User: The target is the NifU family SUF system FeS assembly protein from the Terrabacteria group.

Target sequence: MSELDELYQQIILDAARERHGEGELAPVEAGAGAAGAGAQSGPCGESTQVNPMCGDEVTLEVRLSPDGEKIAELAWQGQGCSISQASISIMNDLVAGQSIEHLATLYSYFREMMDSRGAELPEAAADALEDAAAFHGVARFPMRIKCALLGWMAVREATDEALRHLGTSDGQESGSAEDTSQNTKETPEQ

Starting minibinder: RLSDEEVEARFAERADLFRRYAAGELGSEEVAEAREEIALFFLINPPEDASPEELAVIDREIDGAAPEEEWRRVIRRLVDAYLAVFDRRRRLR

Predicted structure:
Amino acid sequence: MSELDELYQQIILDAARERHGEGELAPVEAGAGAAGAGAQSGPCGESTQVNPMCGDEVTLEVRLSPDGEKIAELAWQGQGCSISQASISIMNDLVAGQSIEHLATLYSYFREMMDSRGAELPEAAADALEDAAAFHGVARFPMRIKCALLGWMAVREATDEALRHLGTSDGQESGSAEDTSQNTKETPEQ
Amino acid sequence: RLSDEEVEARFAERADLFRRYAAGELGSEEVAEAREEIALFFLINPPEDASPEELAVIDREIDGAAPEEEWRRVIRRLVDAYLAVFDRRRRLR
Repeated sequence: MSELDELYQQIILDAARERHGEGELAPVEAGAGAAGAGAQSGPCGESTQVNPMCGDEVTLEVRLSPDGEKIAELAWQGQGCSISQASISIMNDLVAGQSIEHLATLYSYFREMMDSRGAELPEAAADALEDAAAFHGVARFPMRIKCALLGWMAVREATDEALRHLGTSDGQESGSAEDTSQNTKETPEQ
Repeated sequence: RLSDEEVEARFAERADLFRRYAAGELGSEEVAEAREEIALFFLINPPEDASPEELAVIDREIDGAAPEEEWRRVIRRLVDAYLAVFDRRRRLR
């Protein structure tokens, strides 16, 4: 047993108790919409994730920055075992206010840690994950890997939904207009 | 964020709980709470030499469902190892 092992339990218990980010998004005000700016506050997304094996549950909401580059605000509500609740709480601290690219990087490291089945973390992953590295031992428990991933799956799904609300579809009127010119019939002279 | 004093206090509190559990000194409600805390500690910090069978018992106890005979066997080994490390650290101070 190392001192780090004993600190990991404390990190997890404190995060589960403190429930960082628990709550609701701040209201997007009628004032902002009334100014005619419509999407200036940034798009929102929501996800509810449930682990049917243990009944862990989270509903998580994100608000992106107006350009869709950052998670401007994150809020969640949930219940479940200490593993899922601590993981959501720690994930909140790592990704709130950060770029979507940063979220993708952290998720990649966290997922690699879970897939490693408890193998020692590379230094880069441990540094990036910070308190989330406390979950490295959980990867040795296949049934608990989903508990540790619950919040990460929720934030990714909520972020993907928020991105779909950016309203970028009309800017892509690209190739459809060219299909008629590309469909010149091959006339077999044959 | 955790001071050395906070870490040491948590170690001592945990070791006391584990020791009283092993000695049969806990009432029935305290036993249930101790089983939960012990199971969580070893879920987060599984020993390298823990077998898949031992890990399954720990995981099952997180839901309060480990059979008593299996739980006692696994916990005797793991708790004794933990307490030996804790007692060694205190002697070195």

All structures and binding effects discussed here are model predictions, not laboratory measurements.

What does Asn45→Tyr/Ala65→Glu do in the binder?

Reply: It ranks lower, so the start remains the working design. The binder's loop residue Asn45 originally hydrogen-bonds to the backbone of target Asp5, while Ala65 has no consistent partner. The variant cannot be placed reliably, leaving its contacts unknown.

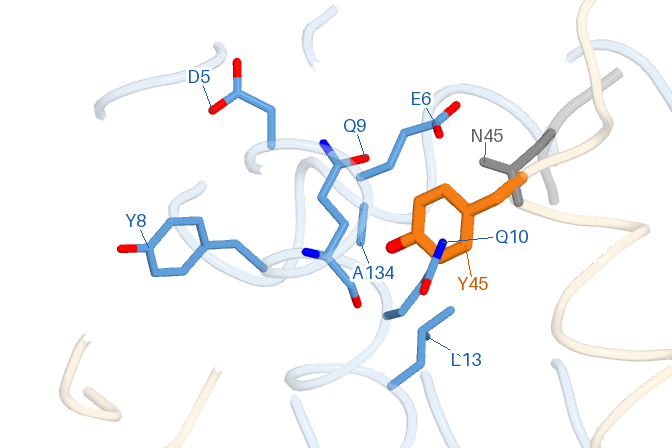
Asn45→Tyr near target Asp5 and Tyr8, with the old side chain gray, the new one orange and target residues blue. Here and below, any dashes link polar atoms that lie close in one sampled model; the discussion ignores those that don't recur across predictions.

User: What about Phe11→Tyr/Arg14→Ala?

Reply: The calculation strongly disfavors it. In the starting helix 1, Phe11 rests against target Glu6 and Arg14 hydrogen-bonds to target Gln9. Alanine's side chain cannot make that bond, a possible cost, though the new pose is uncertain.

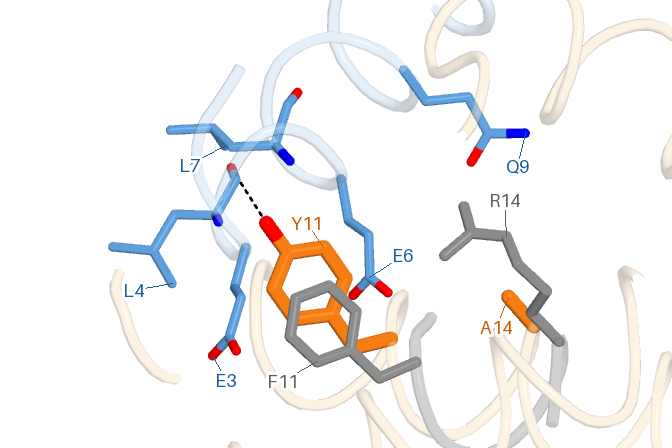
Phe11→Tyr/Arg14→Ala near target Glu6 and Gln9.

User: And Arg10→Met/Asn45→Ser?

Reply: This design ranks lower. Arg10 in helix 1 pairs with target Asp14 and hydrogen-bonds to target Gln10. Methionine lacks the charge, and serine may fall short of target Asp5, but there is no dependable pose to check.

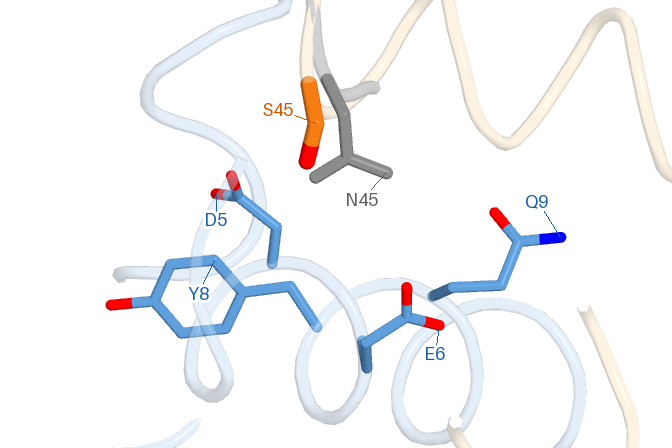
Asn45→Ser beside target Asp5 and Glu6.

User: How does Glu37→Arg/Asn45→Tyr fare?

Reply: It is predicted to destabilize the complex. Glu37 in helix 2 only grazes target Gln9, and the new arrangement is unresolved. Replacing binder Asn45 recurs in these setbacks, suggesting its small amide matters, although no design isolates it.

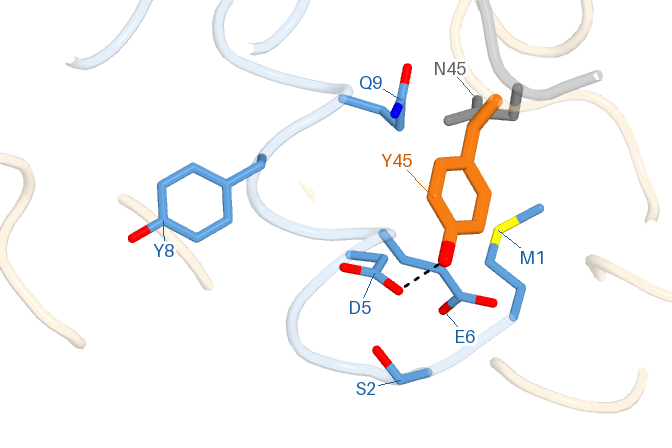
Asn45→Tyr with target Asp5, Tyr8 and Gln9.

User: What happens with Phe86→Leu/Arg89→Leu?

Reply: It is disfavored. In helix 4, Phe86 has no regular contact, but Arg89 bonds to the target's Met1 backbone and forms a salt bridge with its Glu6. A leucine side chain can do neither; where this variant sits is unclear.

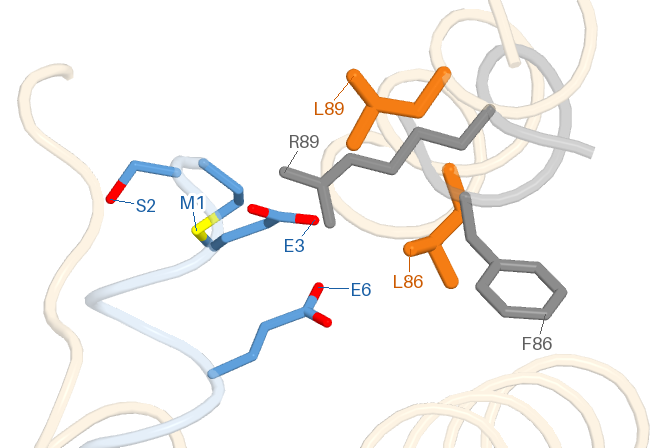
Phe86→Leu/Arg89→Leu laid onto the earlier pose, near target Met1 and Glu6.

User: And Leu40→Ile/Ile44→Val?

Reply: It ranks higher and becomes the working design. In helix 2, position 40 trades target Leu13 and Ile83 for Ile12 while keeping Ser82. The smaller Val44 retains target Tyr8 but releases Gln9 and Ile12. The binder shifts, so these branched side chains may let the helix seat better.

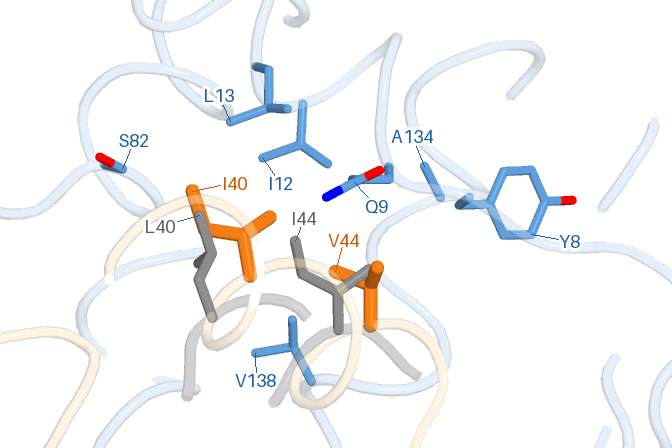
Leu40→Ile/Ile44→Val among target Tyr8, Ile12 and Ser82.

User: What does Phe11→Tyr/Arg89→Ile do?

Reply: It ranks below the new working design. Position 11 remains marginal, while Ile89 loses the arginine's contact with target Leu4. The pose moves, and binder Arg1 parts from target Asp5. A long, charged residue may suit position 89 better.

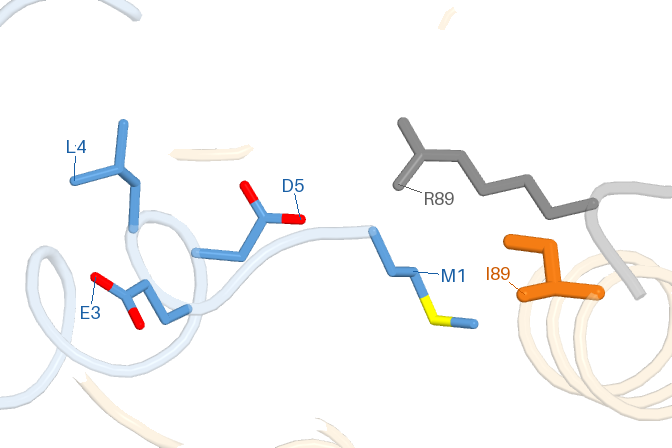
Arg89→Ile near target Glu3 and Leu4.

User: How about Glu37→Arg/Leu43→Met?

Reply: This pair is predicted to stabilize the complex and is carried forward. Arg37 keeps the backbone hydrogen bond to target Gln9 and the contact with target Leu13. Met43, also in helix 2, holds target Ile83, Phe141 and Arg144 but leaves Val138. Elsewhere, binder Arg14 gains a salt bridge to target Glu6. Positive charge may suit this acidic target helix, or flexible methionine may fit better.

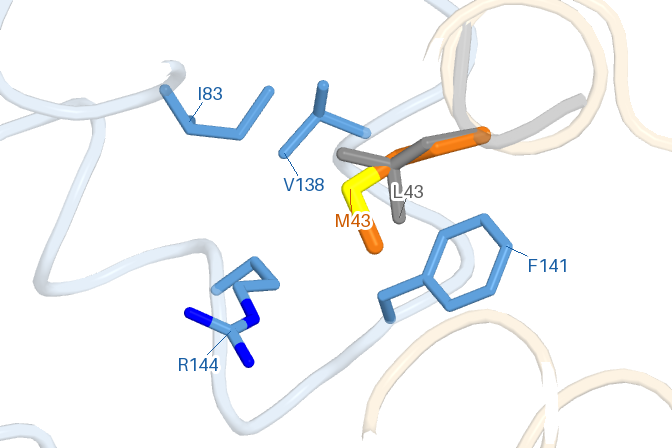
Leu43→Met among target Ile83, Phe141 and Arg144.

User: And Arg14→Glu/Leu92→Ala?

Reply: The calculation favors it, and both swaps stay. Glu14 gives up arginine's bonds to target Glu6 and Gln9, merely brushing the latter, while position 92 in helix 4 has no stable contact either way. Binder Arg37 gains a hydrogen bond to target Gln10, but other bonds disappear, so the contacts do not readily explain the gain.

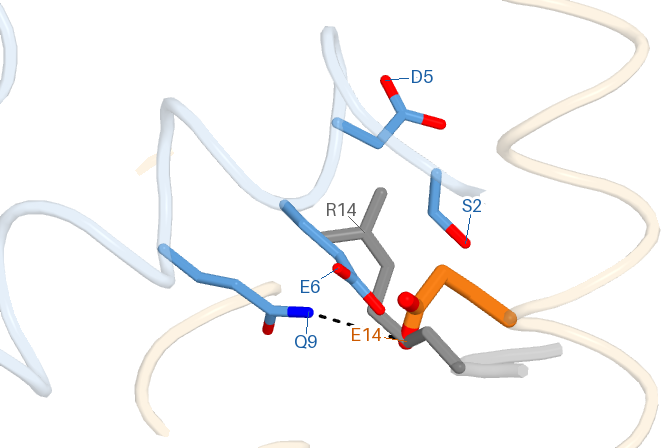
Arg14→Glu beside target Glu6 and Gln9.

User: What comes of Phe41→Trp/Ile58→Val?

Reply: It ranks lower. Position 41 in helix 2 still meets target Gln9, and position 58 in helix 3 still meets target Phe141. One side chain grows and the other shrinks, but the unchanged partners leave the drop unexplained.

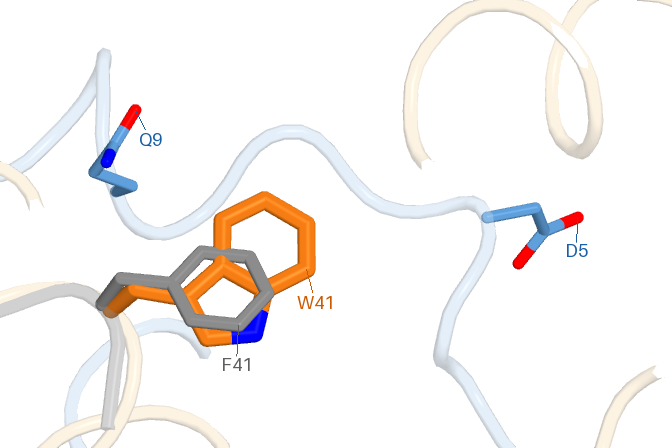
Phe41→Trp near target Asp5 and Gln9.

User: What about Ile75→Thr/Val85→Ala?

Reply: It ranks higher and takes over as the working design. Neither helix 4 position has a lasting target contact beforehand; afterward, Ala85 lies against target Met1. The binder repositions, and its Arg10 bonds to target Gln10 and Asp14. Alanine may make room for the target's N-terminus, though Thr75 could contribute indirectly.

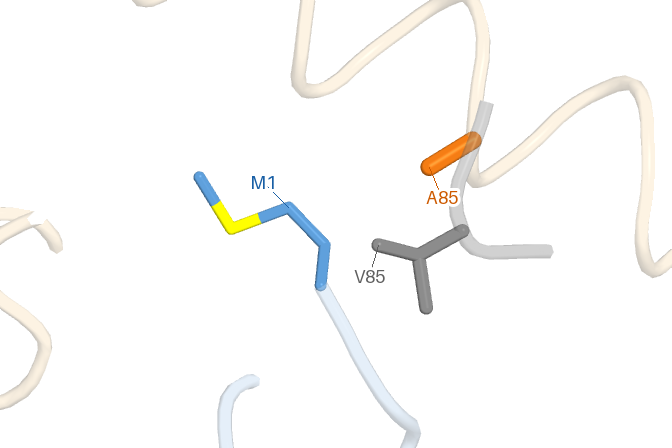
Val85→Ala near target Met1, with the old binder laid onto the new pose.

User: And Val44→Leu/Pro46→Tyr?

Reply: It is predicted to destabilize the complex greatly. Leu44 adds target Gln9 to valine's partners, Tyr8 and Ile12. The binder's loop residue Pro46 nestles against target Gly137, Arg140 and Phe141, its backbone bonding to Arg140. Tyr46 still hydrogen-bonds to that arginine but loses the backbone bond and the glycine contact. Extra bulk may drive the accompanying change in pose.

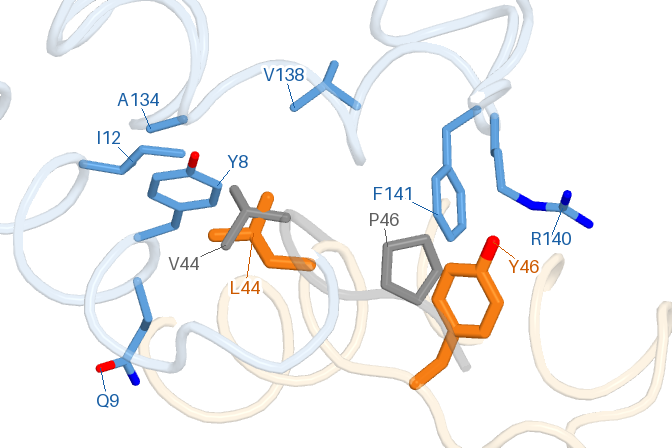
Val44→Leu/Pro46→Tyr with target Tyr8, Arg140 and Phe141.

User: How does Arg37→Ala/Val44→Ile do?

Reply: It ranks far lower. Ala37 loses the backbone bond to target Gln9 and hardly reaches target Leu13. Ile44 adds target Ala134, yet binder Arg10 loses its bonds to target Gln10 and Asp14. The extra packing apparently cannot make up for these losses.

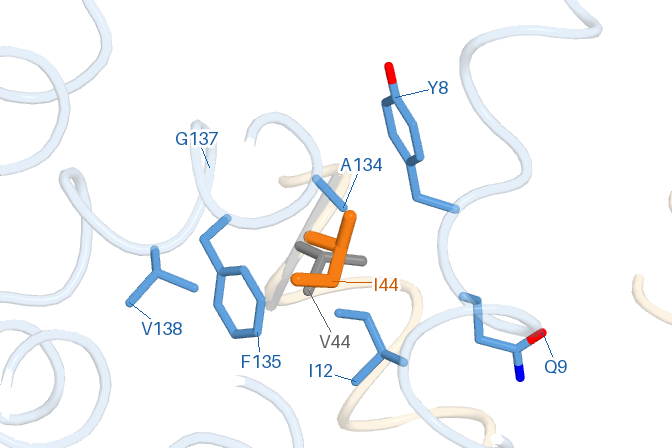
Val44→Ile among target Tyr8, Ile12 and Ala134.

User: What does Pro46→Asp/Leu55→Phe do?

Reply: It is heavily disfavored. Asp46 gains a salt bridge with target Arg140 but sacrifices the backbone bond and contacts with target Gly137 and Phe141. Position 55 in helix 3 keeps touching that phenylalanine. Proline's rigid ring may be worth more than an added charge pair.

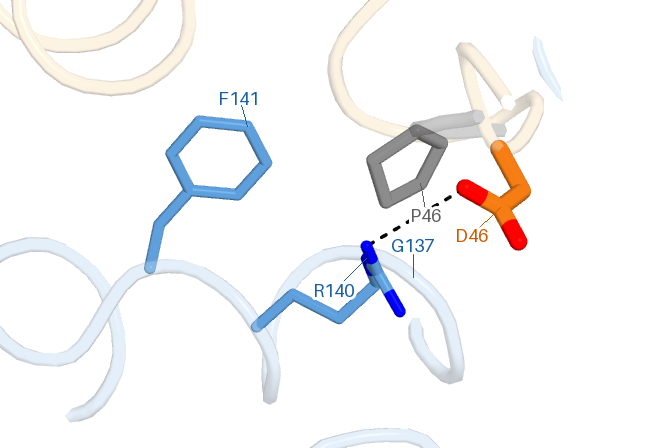
Pro46→Asp beside target Gly137, Arg140 and Phe141.

User: And Met43→Ala/Pro46→Ala?

Reply: The prediction is a much less stable complex. Ala43 gains a backbone-to-backbone bond with target Val138, and Ala46 keeps the backbone bond to target Arg140. Both lose their side-chain packing, including against target Phe141, suggesting that hydrogen bonds cannot replace nonpolar coverage here.

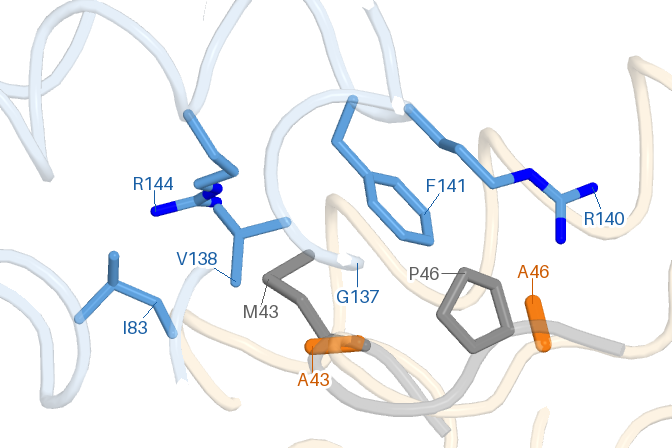
Met43→Ala/Pro46→Ala near target Ile83, Val138, Arg140 and Phe141.

User: What about Arg37→Ala/Asp59→Glu?

Reply: This design ranks much lower. Asp59 in helix 3 holds target Arg144 through a salt bridge and a backbone hydrogen bond. Glu59 bonds to the backbone of target Met143 instead, so length may matter as well as charge. Ala37 again loses its bond to target Gln9, and either swap could be responsible.

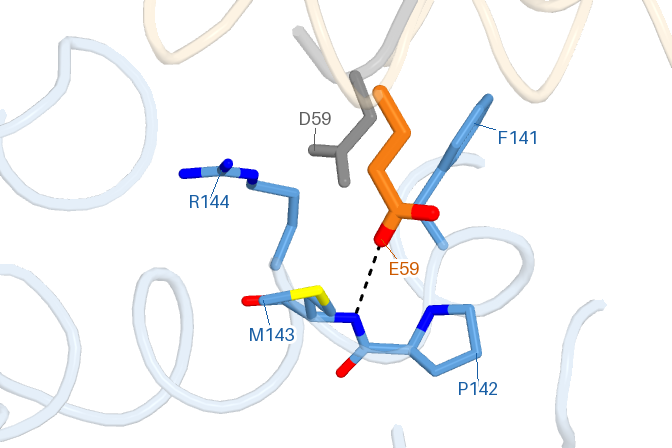
Asp59→Glu beside target Phe141, Met143 and Arg144.

User: And Val44→Ile/Ile58→Leu?

Reply: The calculation disfavors it sharply. Ile44 adds target Gln9 and Leu58 keeps target Phe141, while binder Arg10 loses its hydrogen bond to target Gln10. These modest changes hardly explain so large a drop, though every design enlarging Val44 fares badly.

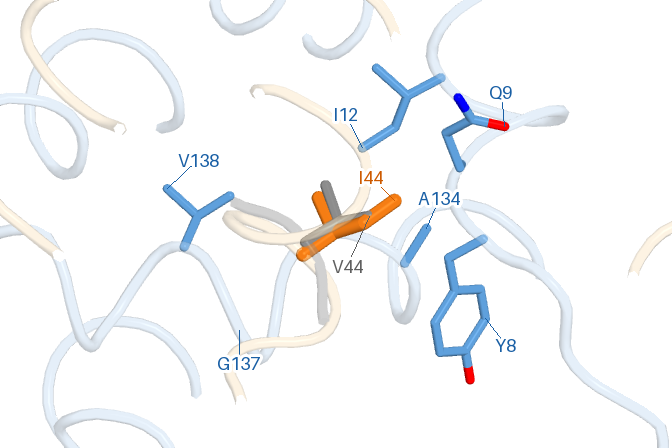
Val44→Ile near target Tyr8, Gln9 and Ile12.

User: Which design is best overall, and what does this target want?

Reply: The working design, carrying Arg14→Glu/Glu37→Arg/Leu40→Ile/Leu43→Met/Ile44→Val/Ile75→Thr/Val85→Ala/Leu92→Ala, ranks far above the start and has a confidently predicted interface.

Its sequence: RLSDEEVEARFAEEADLFRRYAAGELGSEEVAEARERIAIFFMVNPPEDASPEELAVIDREIDGAAPEEEWRRVTRRLVDAYLAAFDRRRRAR

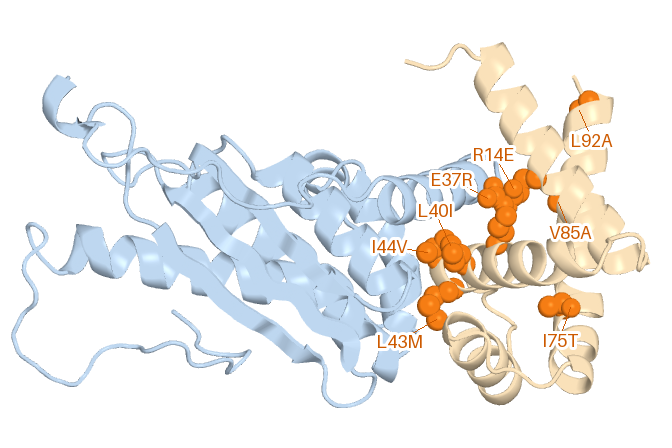
The whole final complex, with the target pale blue, the binder pale orange and side chains that differ from the start as orange spheres.

Because swaps come in pairs, preferences at single positions are inferences. The predictions favor a closely sized nonpolar center on the binder: Ile40 and Val44 against target Tyr8, Ile12 and Leu13, with Met43, Pro46, Leu55 and Ile58 around target Phe141. A small Ala85 appears to suit target Met1.

Around that center, they favor polar side chains of suitable reach: binder Arg10 facing target Asp14, Arg89 facing target Glu6, Asp59 facing target Arg144, Asn45 at the target's Asp5 backbone, and a long Arg37 along target Leu13.

The predictions argue against enlarging binder Val44, cutting Arg37 or Met43 down to alanine, lengthening Asp59, or replacing Asn45, Pro46 or Arg89, even where a replacement offers a new contact.